The target, a thioredoxin-dependent peroxiredoxin: MTHLKPGDPAPDFTLPRDDGSSFTLSAQRGKRVVIYFYPEDDSGGCTDENIEFSDLSPEFAARGAVLVGISPDEIPSHQKFRAKYGLKVPLAADPGHLAIEGFGLWQMKKLYGREFMGLIRTSFIIGADGKVERIIRATRIKGHAAKMLAALEELGPAA

The starting design, a 94-residue minibinder: PSPREIGKRLVKTAVFILKLFLKGEKKKAEKEGAKGTKKLKKYIKDGKFDPKKPNLAMHYVLFVSAVFAIKATDPKNKKDREKVKKLLEEILKW

The binder's third helix lies against target residues W106, Y112, R114 and F116, while its first helix meets the target's acidic E40 and D73. Its fourth helix and tail reach from target L111 and Y112 over to G45 and R121. All structures and binding outcomes here come from computation, and none has been measured. Each candidate is compared with the baseline, the best design so far.

## Candidate 1: W94L

We begin with W to L at position 94, the binder's tail. The tryptophan rests against target K109 and F116, and its backbone hydrogen-bonds to S43. Predicted affinity is about the same, so the baseline stays. Leucine makes a backbone hydrogen bond to target R121 instead, perhaps an even trade.

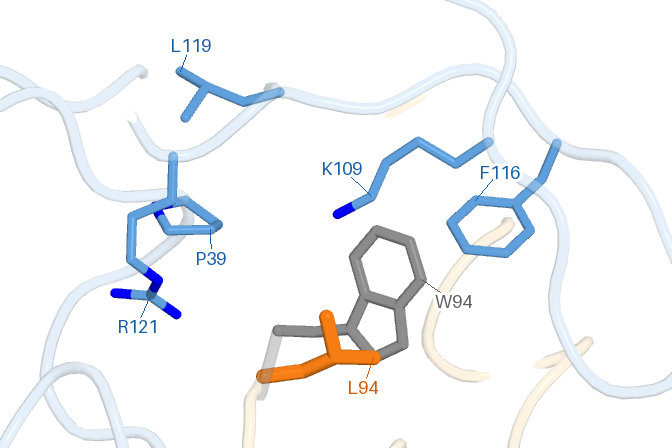
W to L at position 94, with the old side chain gray, the new one orange and target residues, including K109, F116 and R121, blue. Here and below, any dashes link polar atoms that lie close in one sampled model; the text counts only contacts that most of the models share.

## Candidate 2: A57I

A to I at position 57 enlarges a third-helix residue that only grazes target F116. The mutation is expected to leave affinity unchanged. Isoleucine just brushes target F116 and M117, so its extra bulk probably finds little to grip.

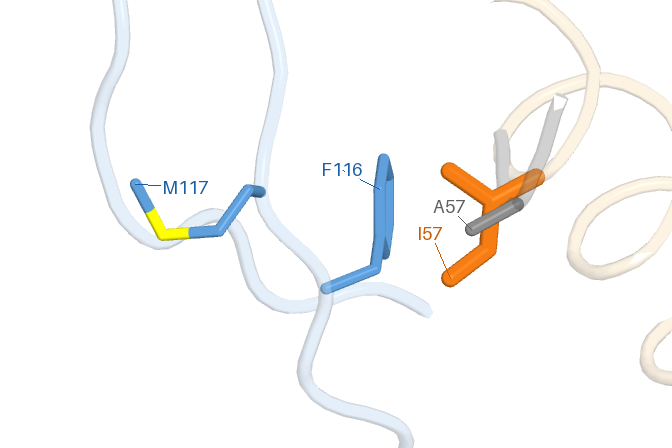
A to I at position 57, beside target F116 and M117.

## Candidate 3: R4V

In the first helix, R to V at position 4 removes an arginine that leans on target D73. Expected affinity holds steady. Valine skims target E40, suggesting that the arginine's contact adds little.

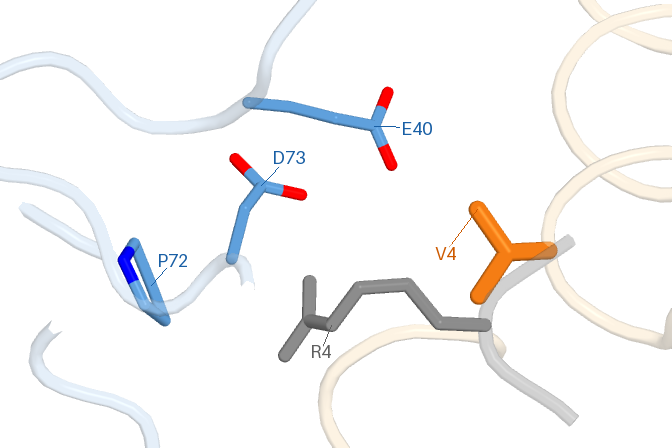
R to V at position 4, near target E40 and D73.

## Candidate 4: L92K

L to K at position 92 alters a fourth-helix residue that shares a backbone hydrogen bond with target G45. No real change in affinity is predicted. Lysine makes only faint contact with that glycine, and neither side chain seems to contribute much.

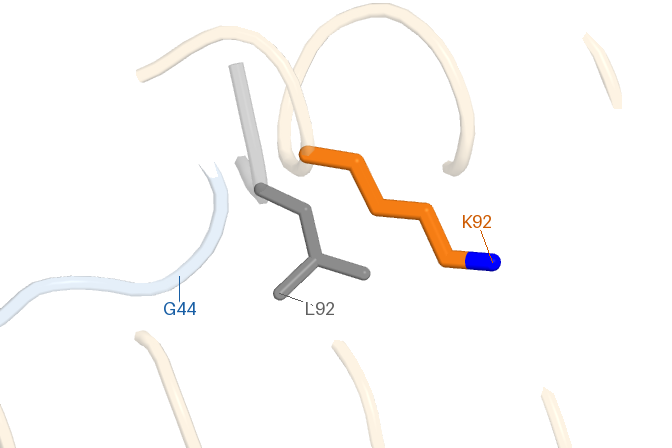
L to K at position 92, next to target G44.

## Candidate 5: F68D

F to D at position 68 replaces a third-helix ring lying against target Y112 with a small acid. This is expected to enhance affinity, and it becomes the baseline. Aspartate forms a salt bridge with target R114, while binder S65 now touches target Y112. The likely benefit is a new charge pair with the tyrosine still covered.

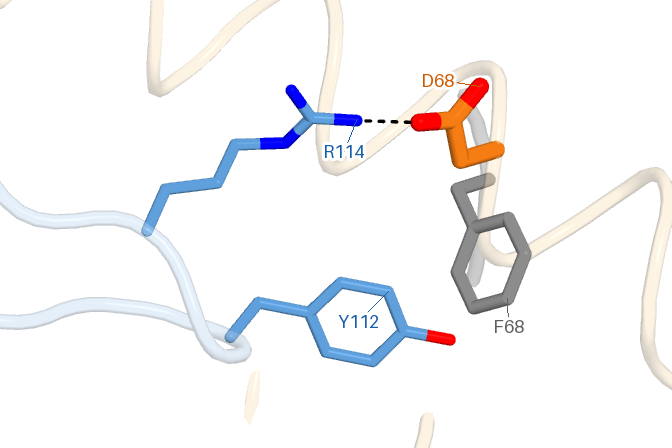
F to D at position 68, with target Y112 and R114.

## Candidate 6: L92Y

Next comes L to Y at position 92, where the leucine now has no consistent target contact. The mutation is expected to enhance affinity and is carried forward. Tyrosine nestles against target G44, G45, D48 and I141, hydrogen-bonds to D48 and makes the backbone bond with G45. A broad ring with a polar tip appears to suit this spot, outweighing the contact that binder A69 loses with target Y112.

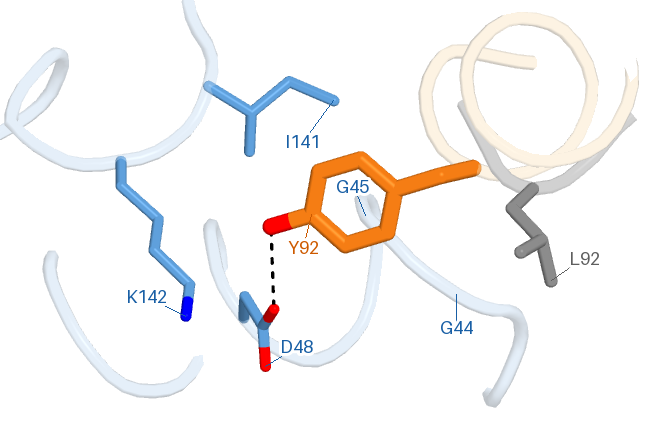
L to Y at position 92, among target G44, G45, D48 and I141.

## Candidate 7: W94L

W to L at position 94 returns, now in a binder carrying D68 and Y92. The tryptophan still lies against target K109 and F116. Here the swap is expected to enhance affinity, and it joins the baseline. Leucine contacts target L111 and F116, its backbone bonds to R121, and binder A69 regains target Y112. Since the same mutation was neutral earlier, context matters: perhaps binder Y92 positions the tail so that leucine fits.

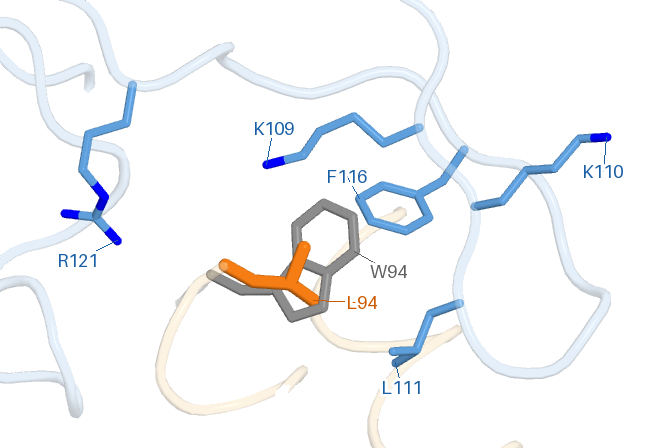
W to L at position 94, near target K109, L111, F116 and R121.

## Candidate 8: Y92M

Y to M at position 92 puts a flexible chain in place of the ring touching target G44, G45, D48 and I141. It is expected to reduce affinity, so tyrosine stays. Methionine merely brushes the two glycines, and binder L94 loses its hold on target L111, F116 and R121. This supports the idea that tyrosine also steadies the tail.

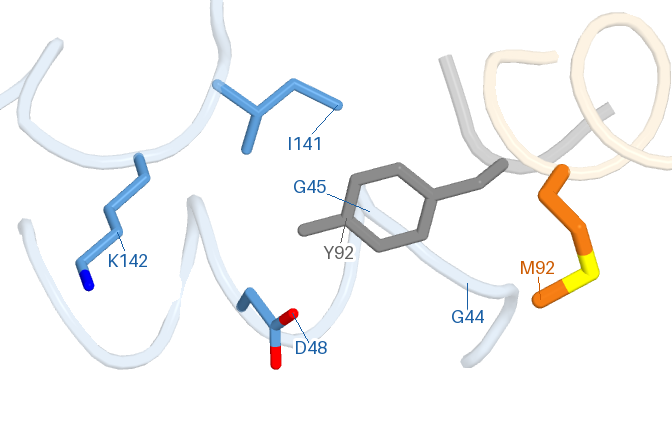
Y to M at position 92, with target G44, G45, D48 and I141.

## Candidate 9: Y92L

Y to L at position 92 restores the starting residue in place of the tyrosine bonded to target D48. Predicted affinity falls, and the mutation is dropped. Leucine hardly reaches target G45, while binder L94 slips off target L111 and F116. Hydrophobic character alone seems insufficient here.

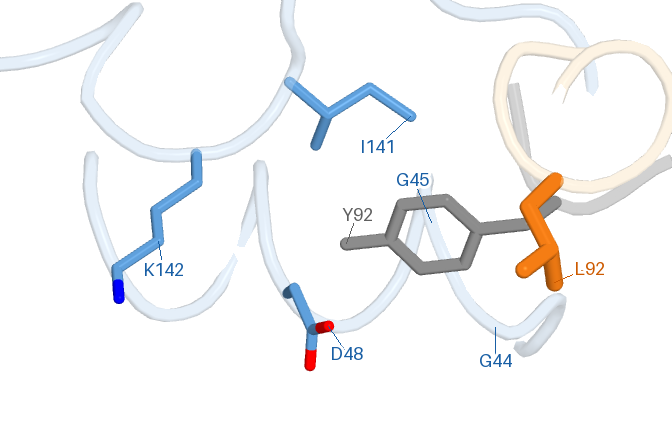
Y to L at position 92, beside target G45, D48 and I141.

## Candidate 10: K93N

At the end of the fourth helix, K to N at position 93 changes a residue whose backbone hydrogen-bonds to target R121. The change is expected to enhance affinity and is kept. Asparagine hydrogen-bonds to the backbone of target I141. Binder L94 moves its backbone bond from target R121 to K109 and leaves L111. The new bonds may explain the gain, as may removing a positive charge near target R121 and R140.

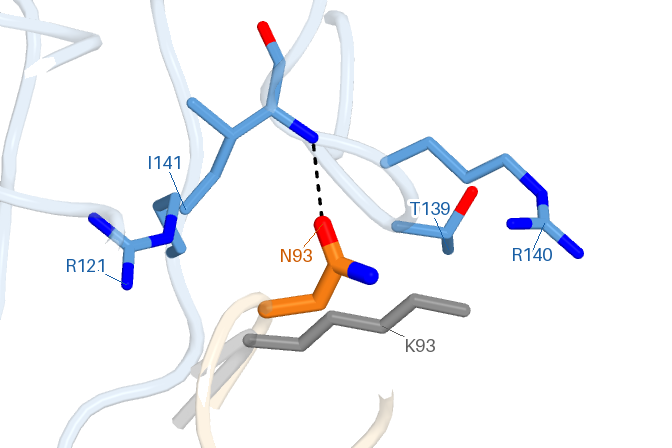
K to N at position 93, near target R121, R140 and I141.

## Candidate 11: R4H

R to H at position 4 replaces an arginine that now forms salt bridges with target E40 and D73. Affinity is expected to stay level, and the baseline stands. Histidine rests on target E40, binder K8 loses a salt bridge to target D73, and binder D68 gains contact with target Y112. Those bridges may be worth little overall, as is common when water competes for charges.

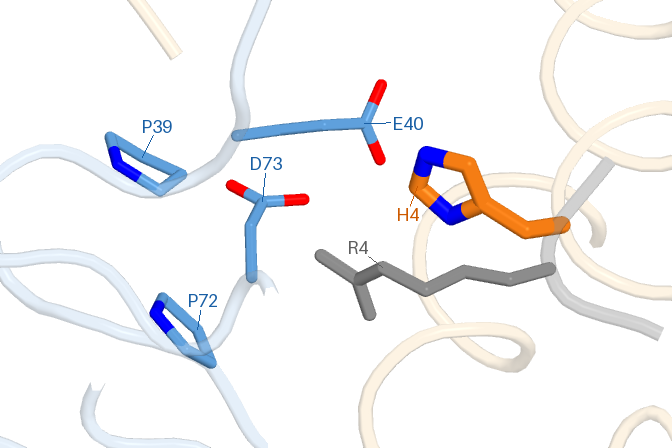
R to H at position 4, with target E40 and D73.

## Candidate 12: D68L

D to L at position 68 exchanges the acid paired with target R114 for a similarly sized hydrophobic residue. This is expected to reduce affinity, so aspartate remains. Leucine only skims target Y112 and R114. Farther off, binder K8 loses its bridge to target D73, and binder P54 leaves target W106. With both leucine and phenylalanine trailing aspartate, charge is the likely advantage.

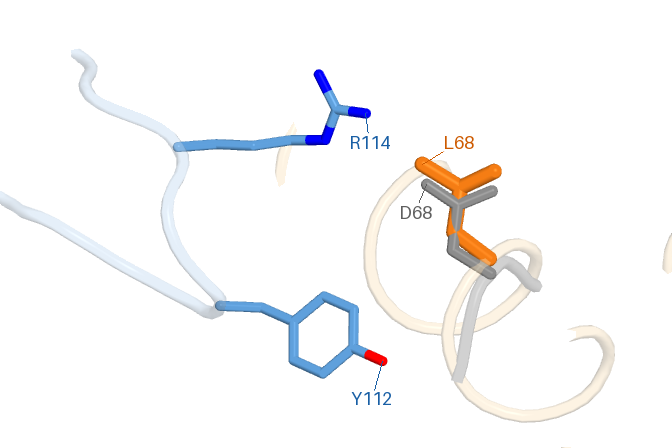
D to L at position 68, beside target Y112 and R114.

## Candidate 13: L62I

L to I at position 62 shifts the branch point of a third-helix side chain touching target L111. It is expected to enhance affinity and enters the baseline. Isoleucine touches the same leucine, binder Y92 adds target K142, and binder K8 and L94 lose a salt bridge to target D73 and packing against target K109, respectively. These contacts do not clearly explain the gain.

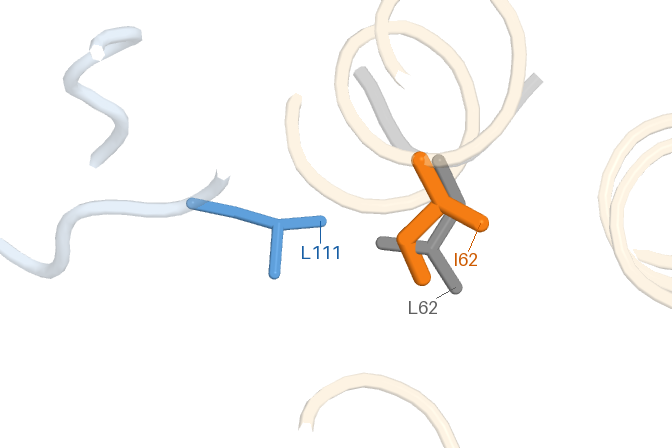
L to I at position 62, next to target L111.

## Candidate 14: L87Q

L to Q at position 87 puts a polar residue where the fourth helix meets target L111 and Y112. The mutation is expected to reduce affinity sharply and is set aside. Glutamine keeps contact with target Y112 and adds a backbone hydrogen bond to it, but both this position and binder I91 lose target L111. The bond apparently cannot repay the disruption of a hydrophobic cluster.

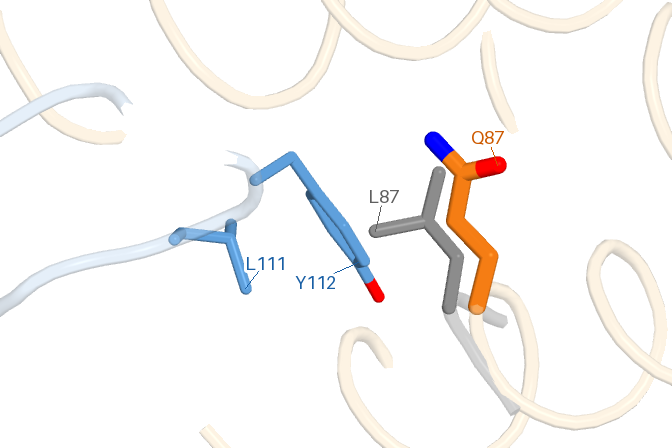
L to Q at position 87, with target L111 and Y112.

## Candidate 15: E30L

E to L at position 30 changes a second-helix residue with no lasting target contact. Predicted affinity is essentially unchanged, and glutamate stays. Leucine makes no regular contact either, presumably being too far from the interface.

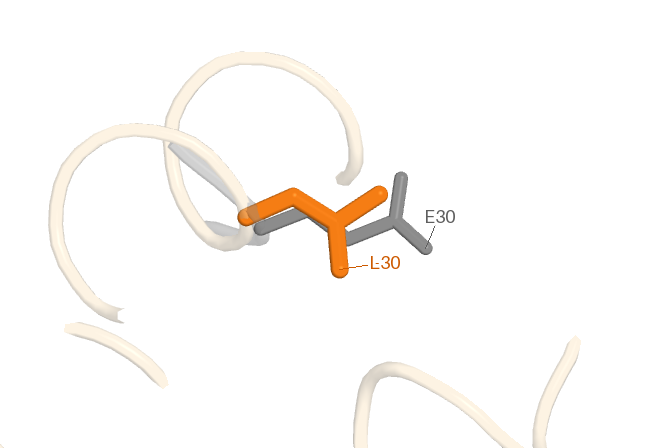
E to L at position 30, with no target residue near enough to show.

## Candidate 16: Y92K

Y to K at position 92 replaces the ring that contacts target G44, G45, D48, I141 and K142. Lysine is expected to reduce affinity and is not kept. Its only contact is a backbone hydrogen bond with target G45, with no salt bridge to D48. Losing the ring's packing and hydrogen bond is the probable cost.

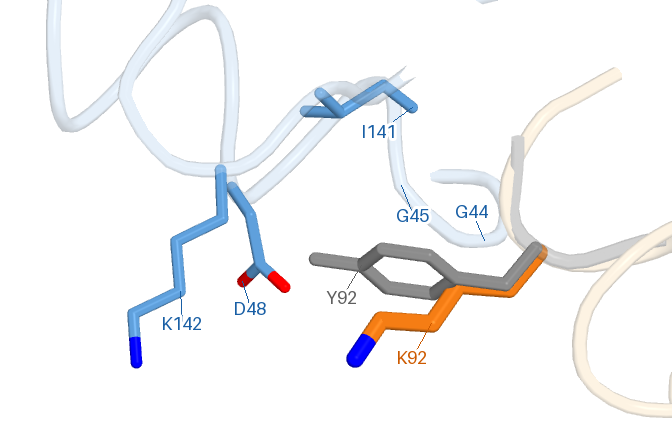
Y to K at position 92, among target G45, D48, I141 and K142.

## What this target wants

The best design is candidate 13, with predicted affinity far above the start's. It carries I62, D68, Y92, N93 and L94.

Its sequence: PSPREIGKRLVKTAVFILKLFLKGEKKKAEKEGAKGTKKLKKYIKDGKFDPKKPNLAMHYVIFVSAVDAIKATDPKNKKDREKVKKLLEEIYNL

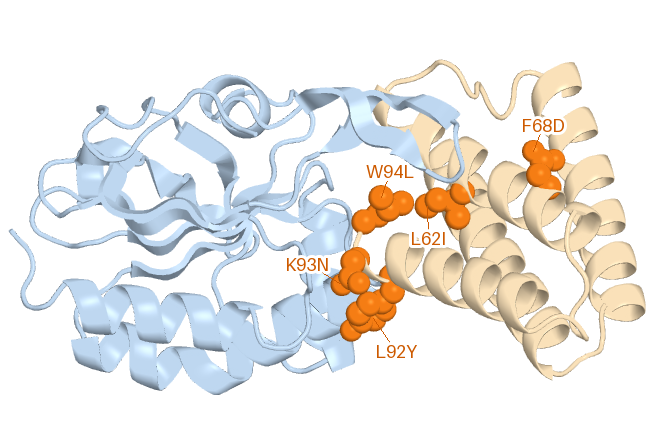
The final complex, with the target pale blue, the binder pale orange and side chains that differ from the start as orange spheres.

The predictions favor hydrophobic cover for target L111, Y112 and F116. Binder L87 is central, joined by M58, V61, I91 and position 62, where isoleucine outranks leucine. Around that cluster, they favor specific polar partners: aspartate at 68 for target R114, tyrosine at 92 for the surface around target G45, D48 and I141, and asparagine at 93 for the backbone of target I141. Leucine at 94 outranks tryptophan once binder D68 and Y92 are present.

The choices to avoid, by these predictions, are polar glutamine at 87, hydrophobic residues at 68, and methionine, leucine or lysine at 92. The mutations tried at binder positions 4, 30 and 57 make little difference to expected affinity.